# Mutating a minibinder against thioredoxin

The target was thioredoxin: MAETGAEIQAVTDAEFESIVLKADRPVLVDFWAAWCGPCRMIAPIVEQLHGELGDKVTVMKMDIDENPATPISLGIASIPTVIIFKDGKPADRTVGYRPNMKGDLKAKLEALISPA

The starting binder was: QFKNYEEFAYLFIKKIMEIYERKGKKEKVSHDEISEALFEVAVELGYNPNNYDEGAAKLVKALRKLGIVQ

All structures and binding outcomes here came from computed models of the complex, and none was measured.

## Design 1: Asp32 to Asn

Binder Asp32, in helix 2, formed a salt bridge with target Arg40. Here, mutating it to Asn lowered predicted binding sharply. The variant could not be placed reliably on the target. Asn is about the size of Asp but neutral, so the missing charge was the likely cause.

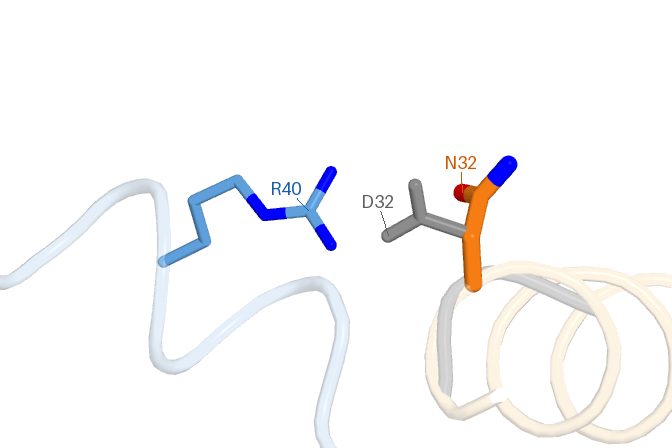
Asp32 to Asn near target Arg40, overlaid on the starting pose, with the old side chain gray, the new one orange and target residues blue. Only one of the repeated predictions is pictured each time, with dashes for its possible hydrogen bonds; the description keeps to bonds found in a majority of the models.

## Design 2: Asn51 to Ser and Arg64 to Tyr

Binder Asn51, in the loop before helix 3, only grazed the target around Ser78 and Gly96, while Arg64, in helix 3, formed a salt bridge with target Asp65. Once they became Ser and Tyr, the predicted interaction was badly undermined relative to the baseline, still the starting binder. No dependable pose emerged, and neither mutation could be blamed individually.

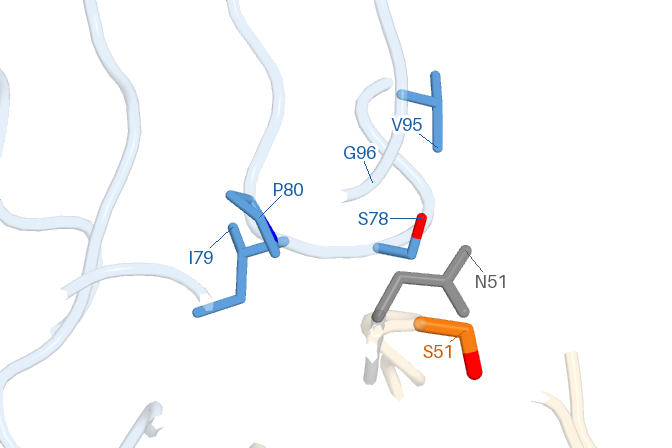
Asn51 to Ser, overlaid on the baseline pose near target Ser78, Ile79 and Gly96.

## Design 3: Ser35 to Pro and Val60 to Met

Binder Ser35, in helix 2, hydrogen-bonded to the backbone of target Gly37, and binder Val60, in helix 3, rested against target Trp35. With Pro and Met in their places, predicted binding worsened greatly. The binding geometry became uncertain. Proline lacks the hydroxyl and may have distorted the helix, or Met may have fitted poorly.

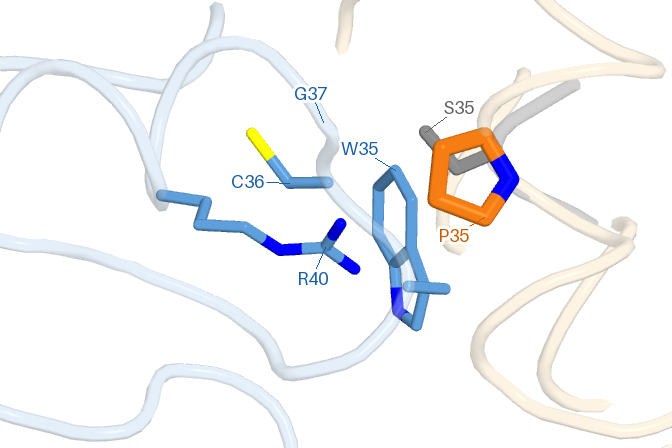
Ser35 to Pro, overlaid on the baseline pose near target Trp35, Gly37 and Arg40.

## Design 4: Val60 to Phe

Binder Val60, lying against target Trp35, was mutated alone to Phe. The variant looked like a far worse binder than the baseline in the prediction. It had no convincing docked position, which suggested that a large, rigid ring did not fit beside the tryptophan.

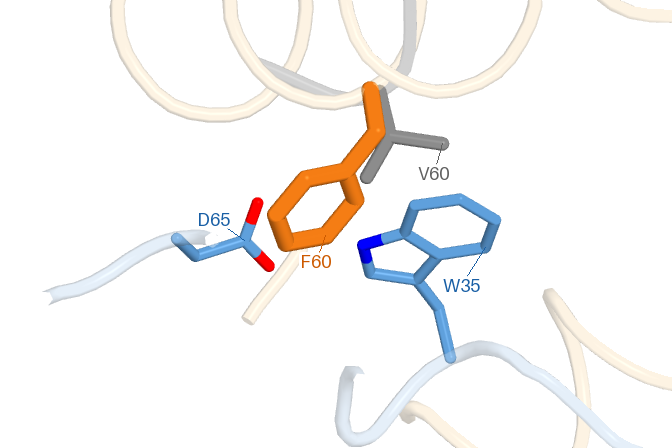
Val60 to Phe, with target Trp35 and Asp65.

## Design 5: Asp53 to Tyr

Binder loop residue Asp53, which brushed target Ala77 and Ser78, became Tyr. The computed result was a loss of binding. Tyr53 made the same marginal contacts, and binder Ala56 gained contact with target Trp35, but binder Asn50 lost its backbone hydrogen bond and packing with target Tyr97. The mutation may have shifted the loop.

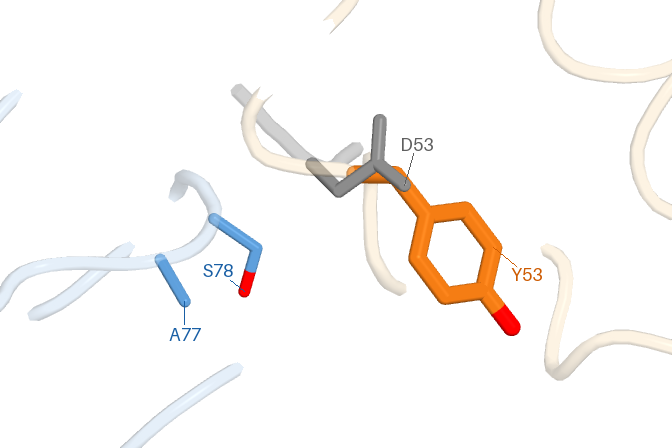
Asp53 to Tyr, with target Ala77 and Ser78.

## Design 6: Asn50 to Ser and Arg64 to Val

Binder Asn50 held the loop against target Tyr97, and binder Arg64 paired with target Asp65. Here, substituting Ser and Val lowered predicted binding steeply. The pose was too uncertain to read, so disruption at either site could have been responsible.

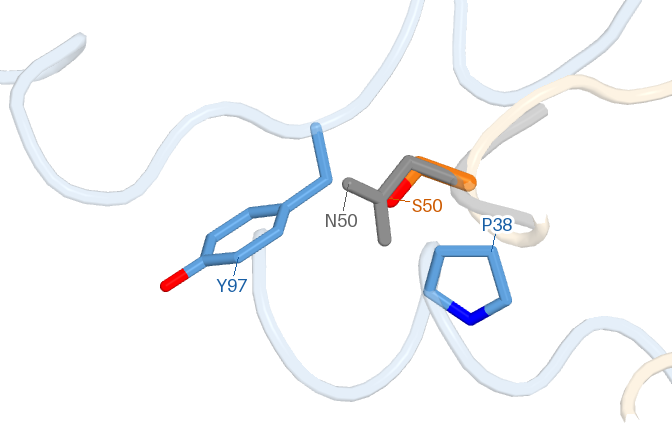
Asn50 to Ser, overlaid on the baseline pose near target Pro38 and Tyr97.

## Design 7: Ile34 to Leu and Tyr52 to Thr

Binder Ile34, in helix 2, touched target Trp35. Binder loop residue Tyr52 lay against target Pro38 and shared a backbone hydrogen bond with target Ile79. Once Leu and Thr went in, the modelled interaction was greatly weakened. No trustworthy complex resulted. Losing the aromatic ring was a plausible cause, although Leu34 may also have contributed.

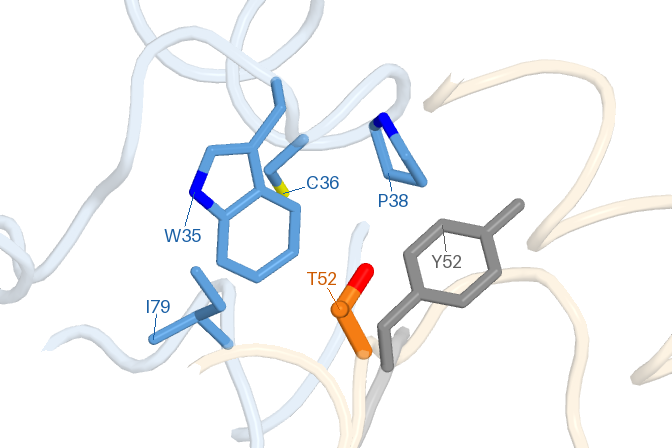
Tyr52 to Thr, with target Trp35, Cys36, Pro38 and Ile79.

## Design 8: Val60 to Ile

Binder Val60, beside target Trp35, became Ile, which is one carbon larger. Predicted binding improved, and this design became the baseline. Ile60 still met target Trp35, although binder His31 lost its contact with that ring. Ile keeps valine's beta branching, and it probably filled the space better without the bulk of Phe.

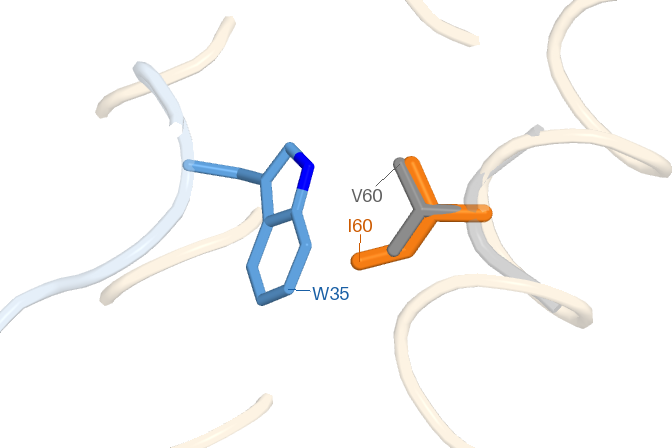
Val60 to Ile, with target Trp35.

## Design 9: Ser35 to Asp and Glu54 to Leu

In the new baseline, binder Ser35 only skimmed the target around Gly37 and Arg40, while Glu54, in helix 3, shared a backbone hydrogen bond with target Ala77. The Asp35 and Leu54 variant looked like a better binder in the prediction, and both mutations were carried forward.

Asp35 sat against target Gly37, hydrogen-bonded to its backbone and formed a salt bridge with target Arg40. Leu54 kept the backbone bond and nestled among target Ile64, Ile76, Ala77, Ser78 and Ile79. Binder His31 regained target Trp35, and binder Asn51 gained a hydrogen bond to target Ser78 and contact with Gly96. Charge pairing and burial of a nonpolar patch could both have helped, but their effects were not separated.

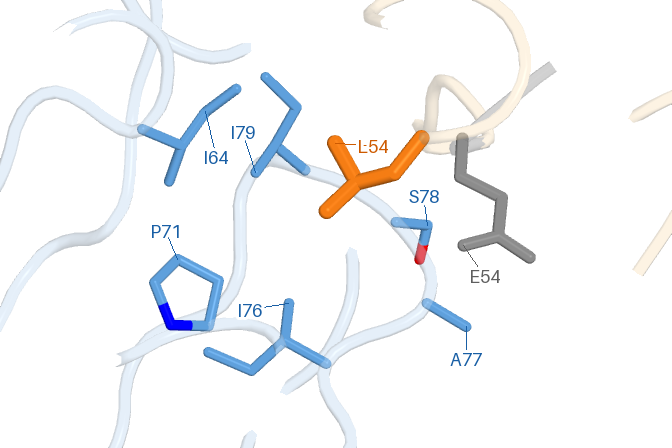
Glu54 to Leu, with target Ile64, Ile76, Ala77 and Ile79.

## Design 10: Tyr52 to Arg and Arg64 to Met

Binder Tyr52 now covered target Trp35, Cys36 and Pro38, and binder Arg64 still paired with target Asp65. The predicted result of changing them to Arg and Met was a loss. Arg52 kept that packing and the backbone bond to target Ile79, but Met64 made no lasting contact. Binder Asp35 lost its salt bridge to target Arg40, and binder Asn50 let go of target Tyr97. A new positive charge may have suited the region around Arg40 poorly, though it was not tested alone.

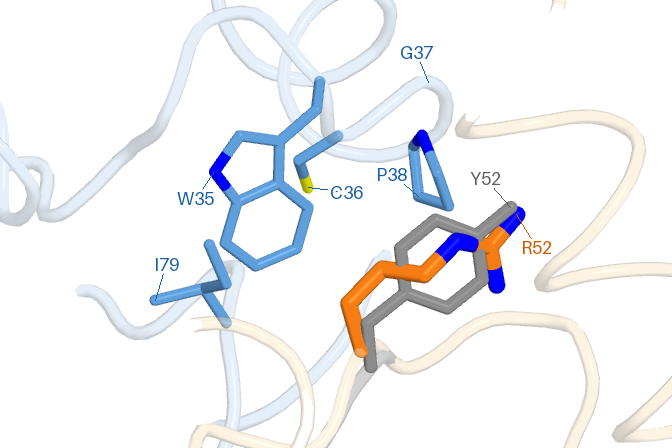
Tyr52 to Arg, with target Trp35, Cys36, Pro38 and Ile79.

## Design 11: Ile60 to Leu and Arg64 to Asn

Binder Ile60 leaned on target Trp35, a helical turn from the bridge between binder Arg64 and target Asp65. Here, Leu and Asn together lowered predicted binding drastically. The binder found no well-defined position. The result was compatible with a preference for beta branching at position 60, but the second mutation left that unproven.

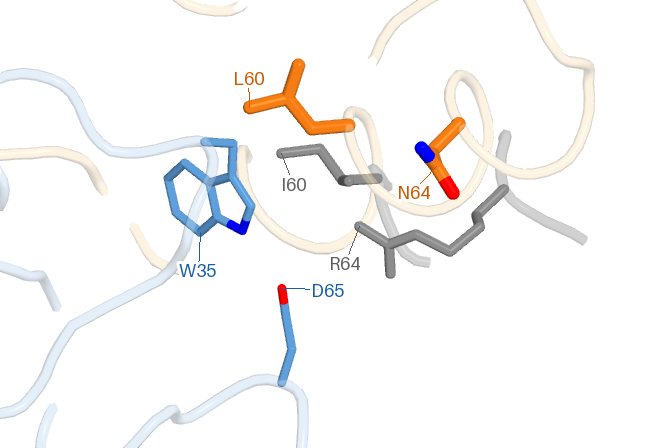
Ile60 to Leu and Arg64 to Asn, with target Trp35 and Asp65.

## Design 12: Phe39 to His and Asn51 to Val

Binder Phe39, in helix 2, had no consistent target contact, while binder Asn51 hydrogen-bonded to target Ser78 and touched Gly96. Once they became His and Val, the predicted interaction was strengthened, and both joined the baseline. His39 also stayed out of the interface, and Val51 kept the Gly96 contact without the hydrogen bond. These contacts did not explain the gain.

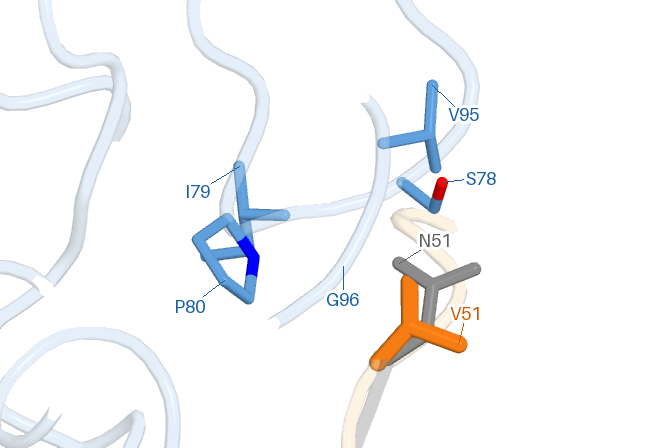
Asn51 to Val, with target Ser78, Val95 and Gly96.

## Design 13: His31 to Phe and Leu38 to Phe

In binder helix 2, His31 lay against target Ala34 and Trp35, and Leu38 against the same tryptophan. When both became Phe, predicted binding worsened severely. Phe31 retained its partners, but Phe38 had no stable target contact. Packing also disappeared between binder Asp35 and target Gly37, and between binder Val51 and target Gly96. The added bulk may have changed how the binder sat around Trp35.

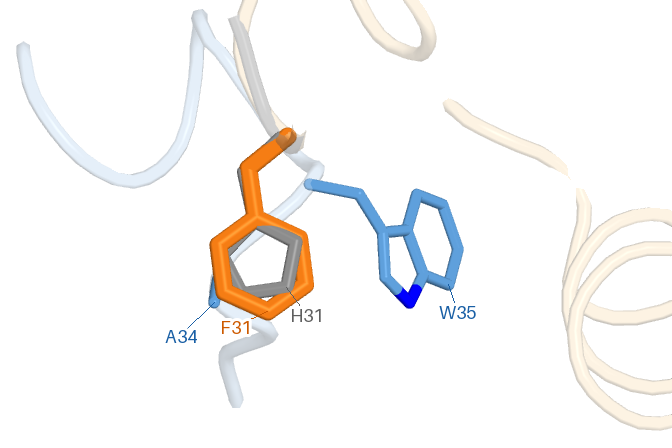
His31 to Phe, with target Ala34 and Trp35.

## Design 14: Asn50 to Glu and Leu54 to Arg

Binder Asn50 engaged target Tyr97, and binder Leu54 covered the patch around target Ile64, Ile76 and Ile79. The Glu50 and Arg54 variant was predicted to be a far worse binder than the baseline. Glu50 lost Tyr97. Arg54 hydrogen-bonded to the backbone of target Ile76 and kept the Ala77 bond, but gave up leucine's packing. Binder Val51 left target Gly96, while binder Ala56 reached target Trp35. A charge on a nonpolar patch and a loosened loop probably both hurt.

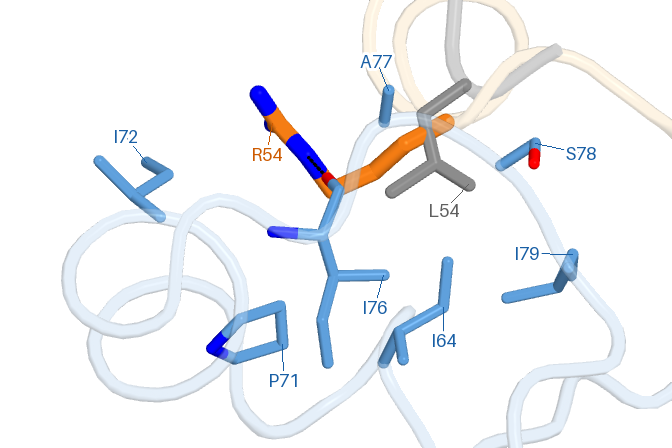
Leu54 to Arg, with target Ile64, Ile76, Ala77 and Ile79.

## Design 15: Tyr52 to Ser

Binder Tyr52, spanning target Trp35, Cys36 and Pro38, was shortened to Ser. The computed result was a large loss of binding. Ser52 kept Trp35 and the backbone bond to target Ile79 but lost Cys36 and Pro38. Binder Asn50 released target Tyr97, and binder Val51 traded target Gly96 for Ser78. The large side chain seemed both to cover the target and to position the loop.

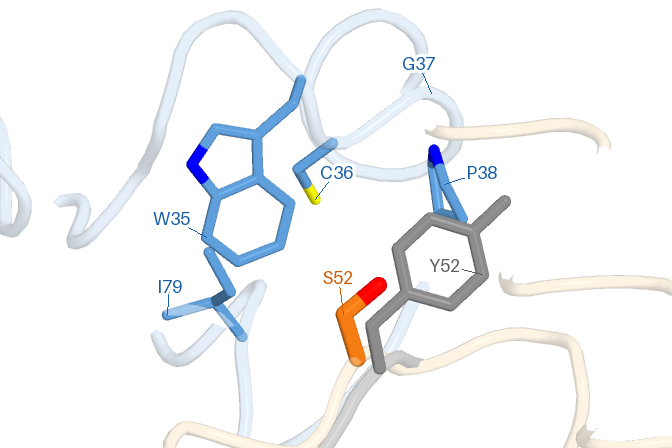
Tyr52 to Ser, with target Trp35, Cys36, Pro38 and Ile79.

## Design 16: Asp32 to Leu and Leu54 to Gly

Binder Asp32 paired with target Arg40, and binder Leu54 occupied the target's isoleucine patch. Here, changing them to Leu and Gly lowered predicted binding heavily. Leu32 hardly reached Arg40, Gly54 kept only the backbone bond to target Ala77, and binder Asp35 lost its packing against target Gly37. Removing the salt bridge and the nonpolar contact probably both mattered, and glycine may also have destabilized the helix.

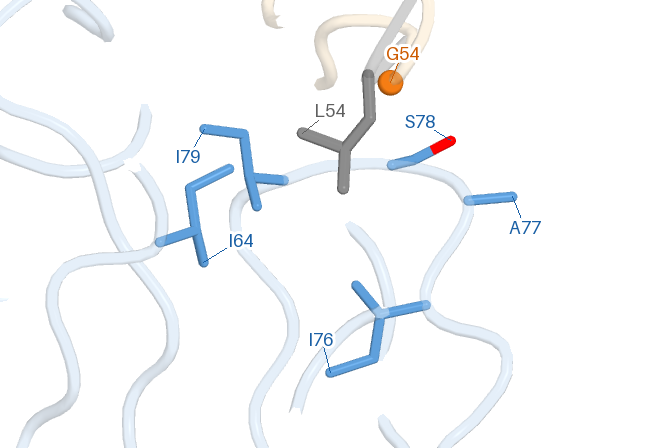
Leu54 to Gly, with target Ile64, Ile76, Ala77 and Ile79.

## Design 17: Arg64 to Lys

Binder Arg64, the salt-bridge partner of target Asp65, became Lys. Once that change was made, the predicted interaction was about as strong as in the baseline, which kept Arg. Lys64 had no persistent target contact, suggesting that the bridge was dispensable, at least while a positive charge remained.

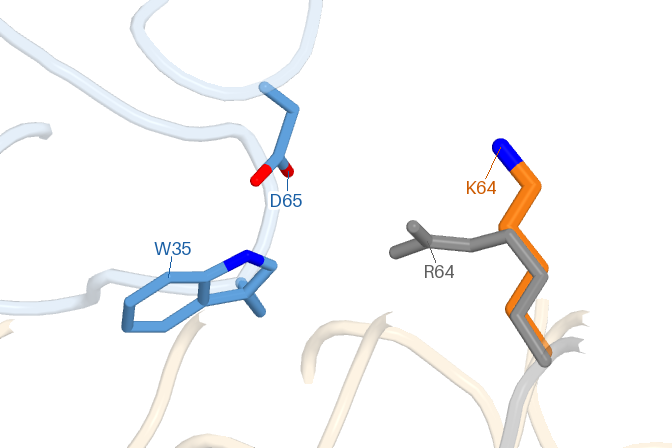
Arg64 to Lys, with target Trp35 and Asp65.

## Design 18: Asn50 to Gln and Leu54 to Phe

Binder Asn50, against target Tyr97, and binder Leu54, on the isoleucine patch, were enlarged to Gln and Phe. Predicted binding worsened. Gln50 lost the backbone bond to Tyr97 and made only glancing contacts. Phe54 kept target Ile64, Ile76 and Ala77 and added Pro71, but lost Ser78 and Ile79. Binder Val51 moved from target Gly96 to Val95, and binder Lys61 hydrogen-bonded to the backbone of target Asp65. The new contacts apparently did not make up for the lost ones.

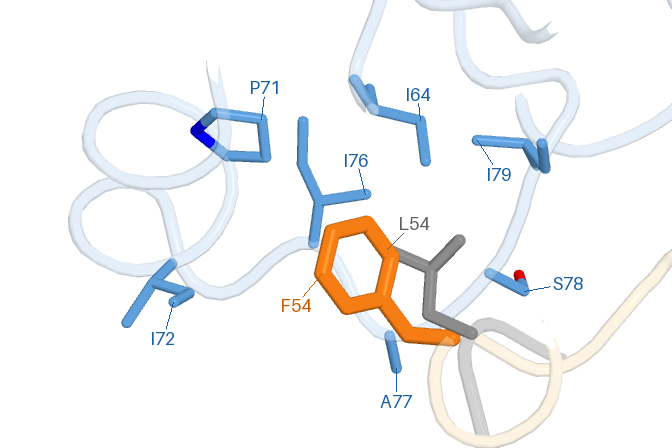
Leu54 to Phe, with target Ile64, Pro71, Ile76 and Ile79.

## The final design

The best was design 12, which carried Ser35 to Asp, Phe39 to His, Asn51 to Val, Glu54 to Leu and Val60 to Ile. It was predicted to bind far better than the starting binder, with a confidently modelled interface.

Its sequence was: QFKNYEEFAYLFIKKIMEIYERKGKKEKVSHDEIDEALHEVAVELGYNPNVYDLGAAKLIKALRKLGIVQ

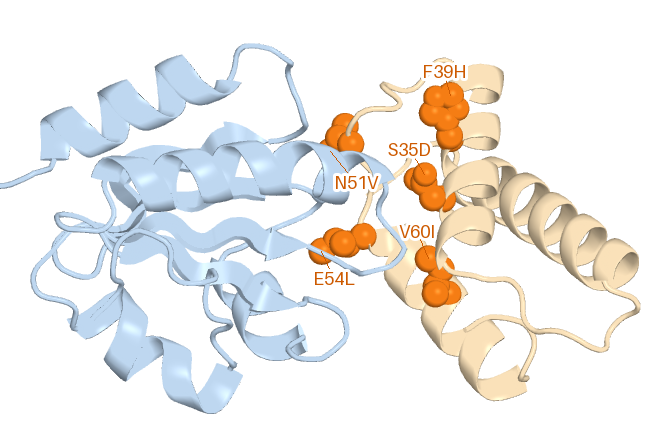
The final complex, with the target pale blue, the binder pale orange and side chains that differ from the start as orange spheres.

## What thioredoxin wants from a binder

The predictions favored a close fit around target Trp35, supplied by binder His31, Ile34, Leu38, Tyr52, Ala57 and Ile60. Position 60 did best with beta-branched Ile, and designs that introduced Phe around this tryptophan fared much worse. On the patch of target Ile64, Ile76 and Ile79, they favored Leu at binder position 54 over charged, tiny or aromatic residues, although that position never changed alone.

Near target Arg40, they favored negative charge. The evidence was clearest for binder Asp32. Binder Asp35 arrived in a paired mutation, and in the final model it held target Gly37 without the salt bridge. Binder position 64 tolerated Arg or Lys, while neutral replacements appeared only in double mutants, all with weaker predicted binding.

The predictions also favored backbone hydrogen bonds from binder residues 50, 52 and 54 to target Tyr97, Ile79 and Ala77, supported by a large side chain at 52, with Tyr the best tried. They argued against shrinking that residue or disturbing the loop around Asn50, since every design seen to lose the Tyr97 bond was predicted to bind worse.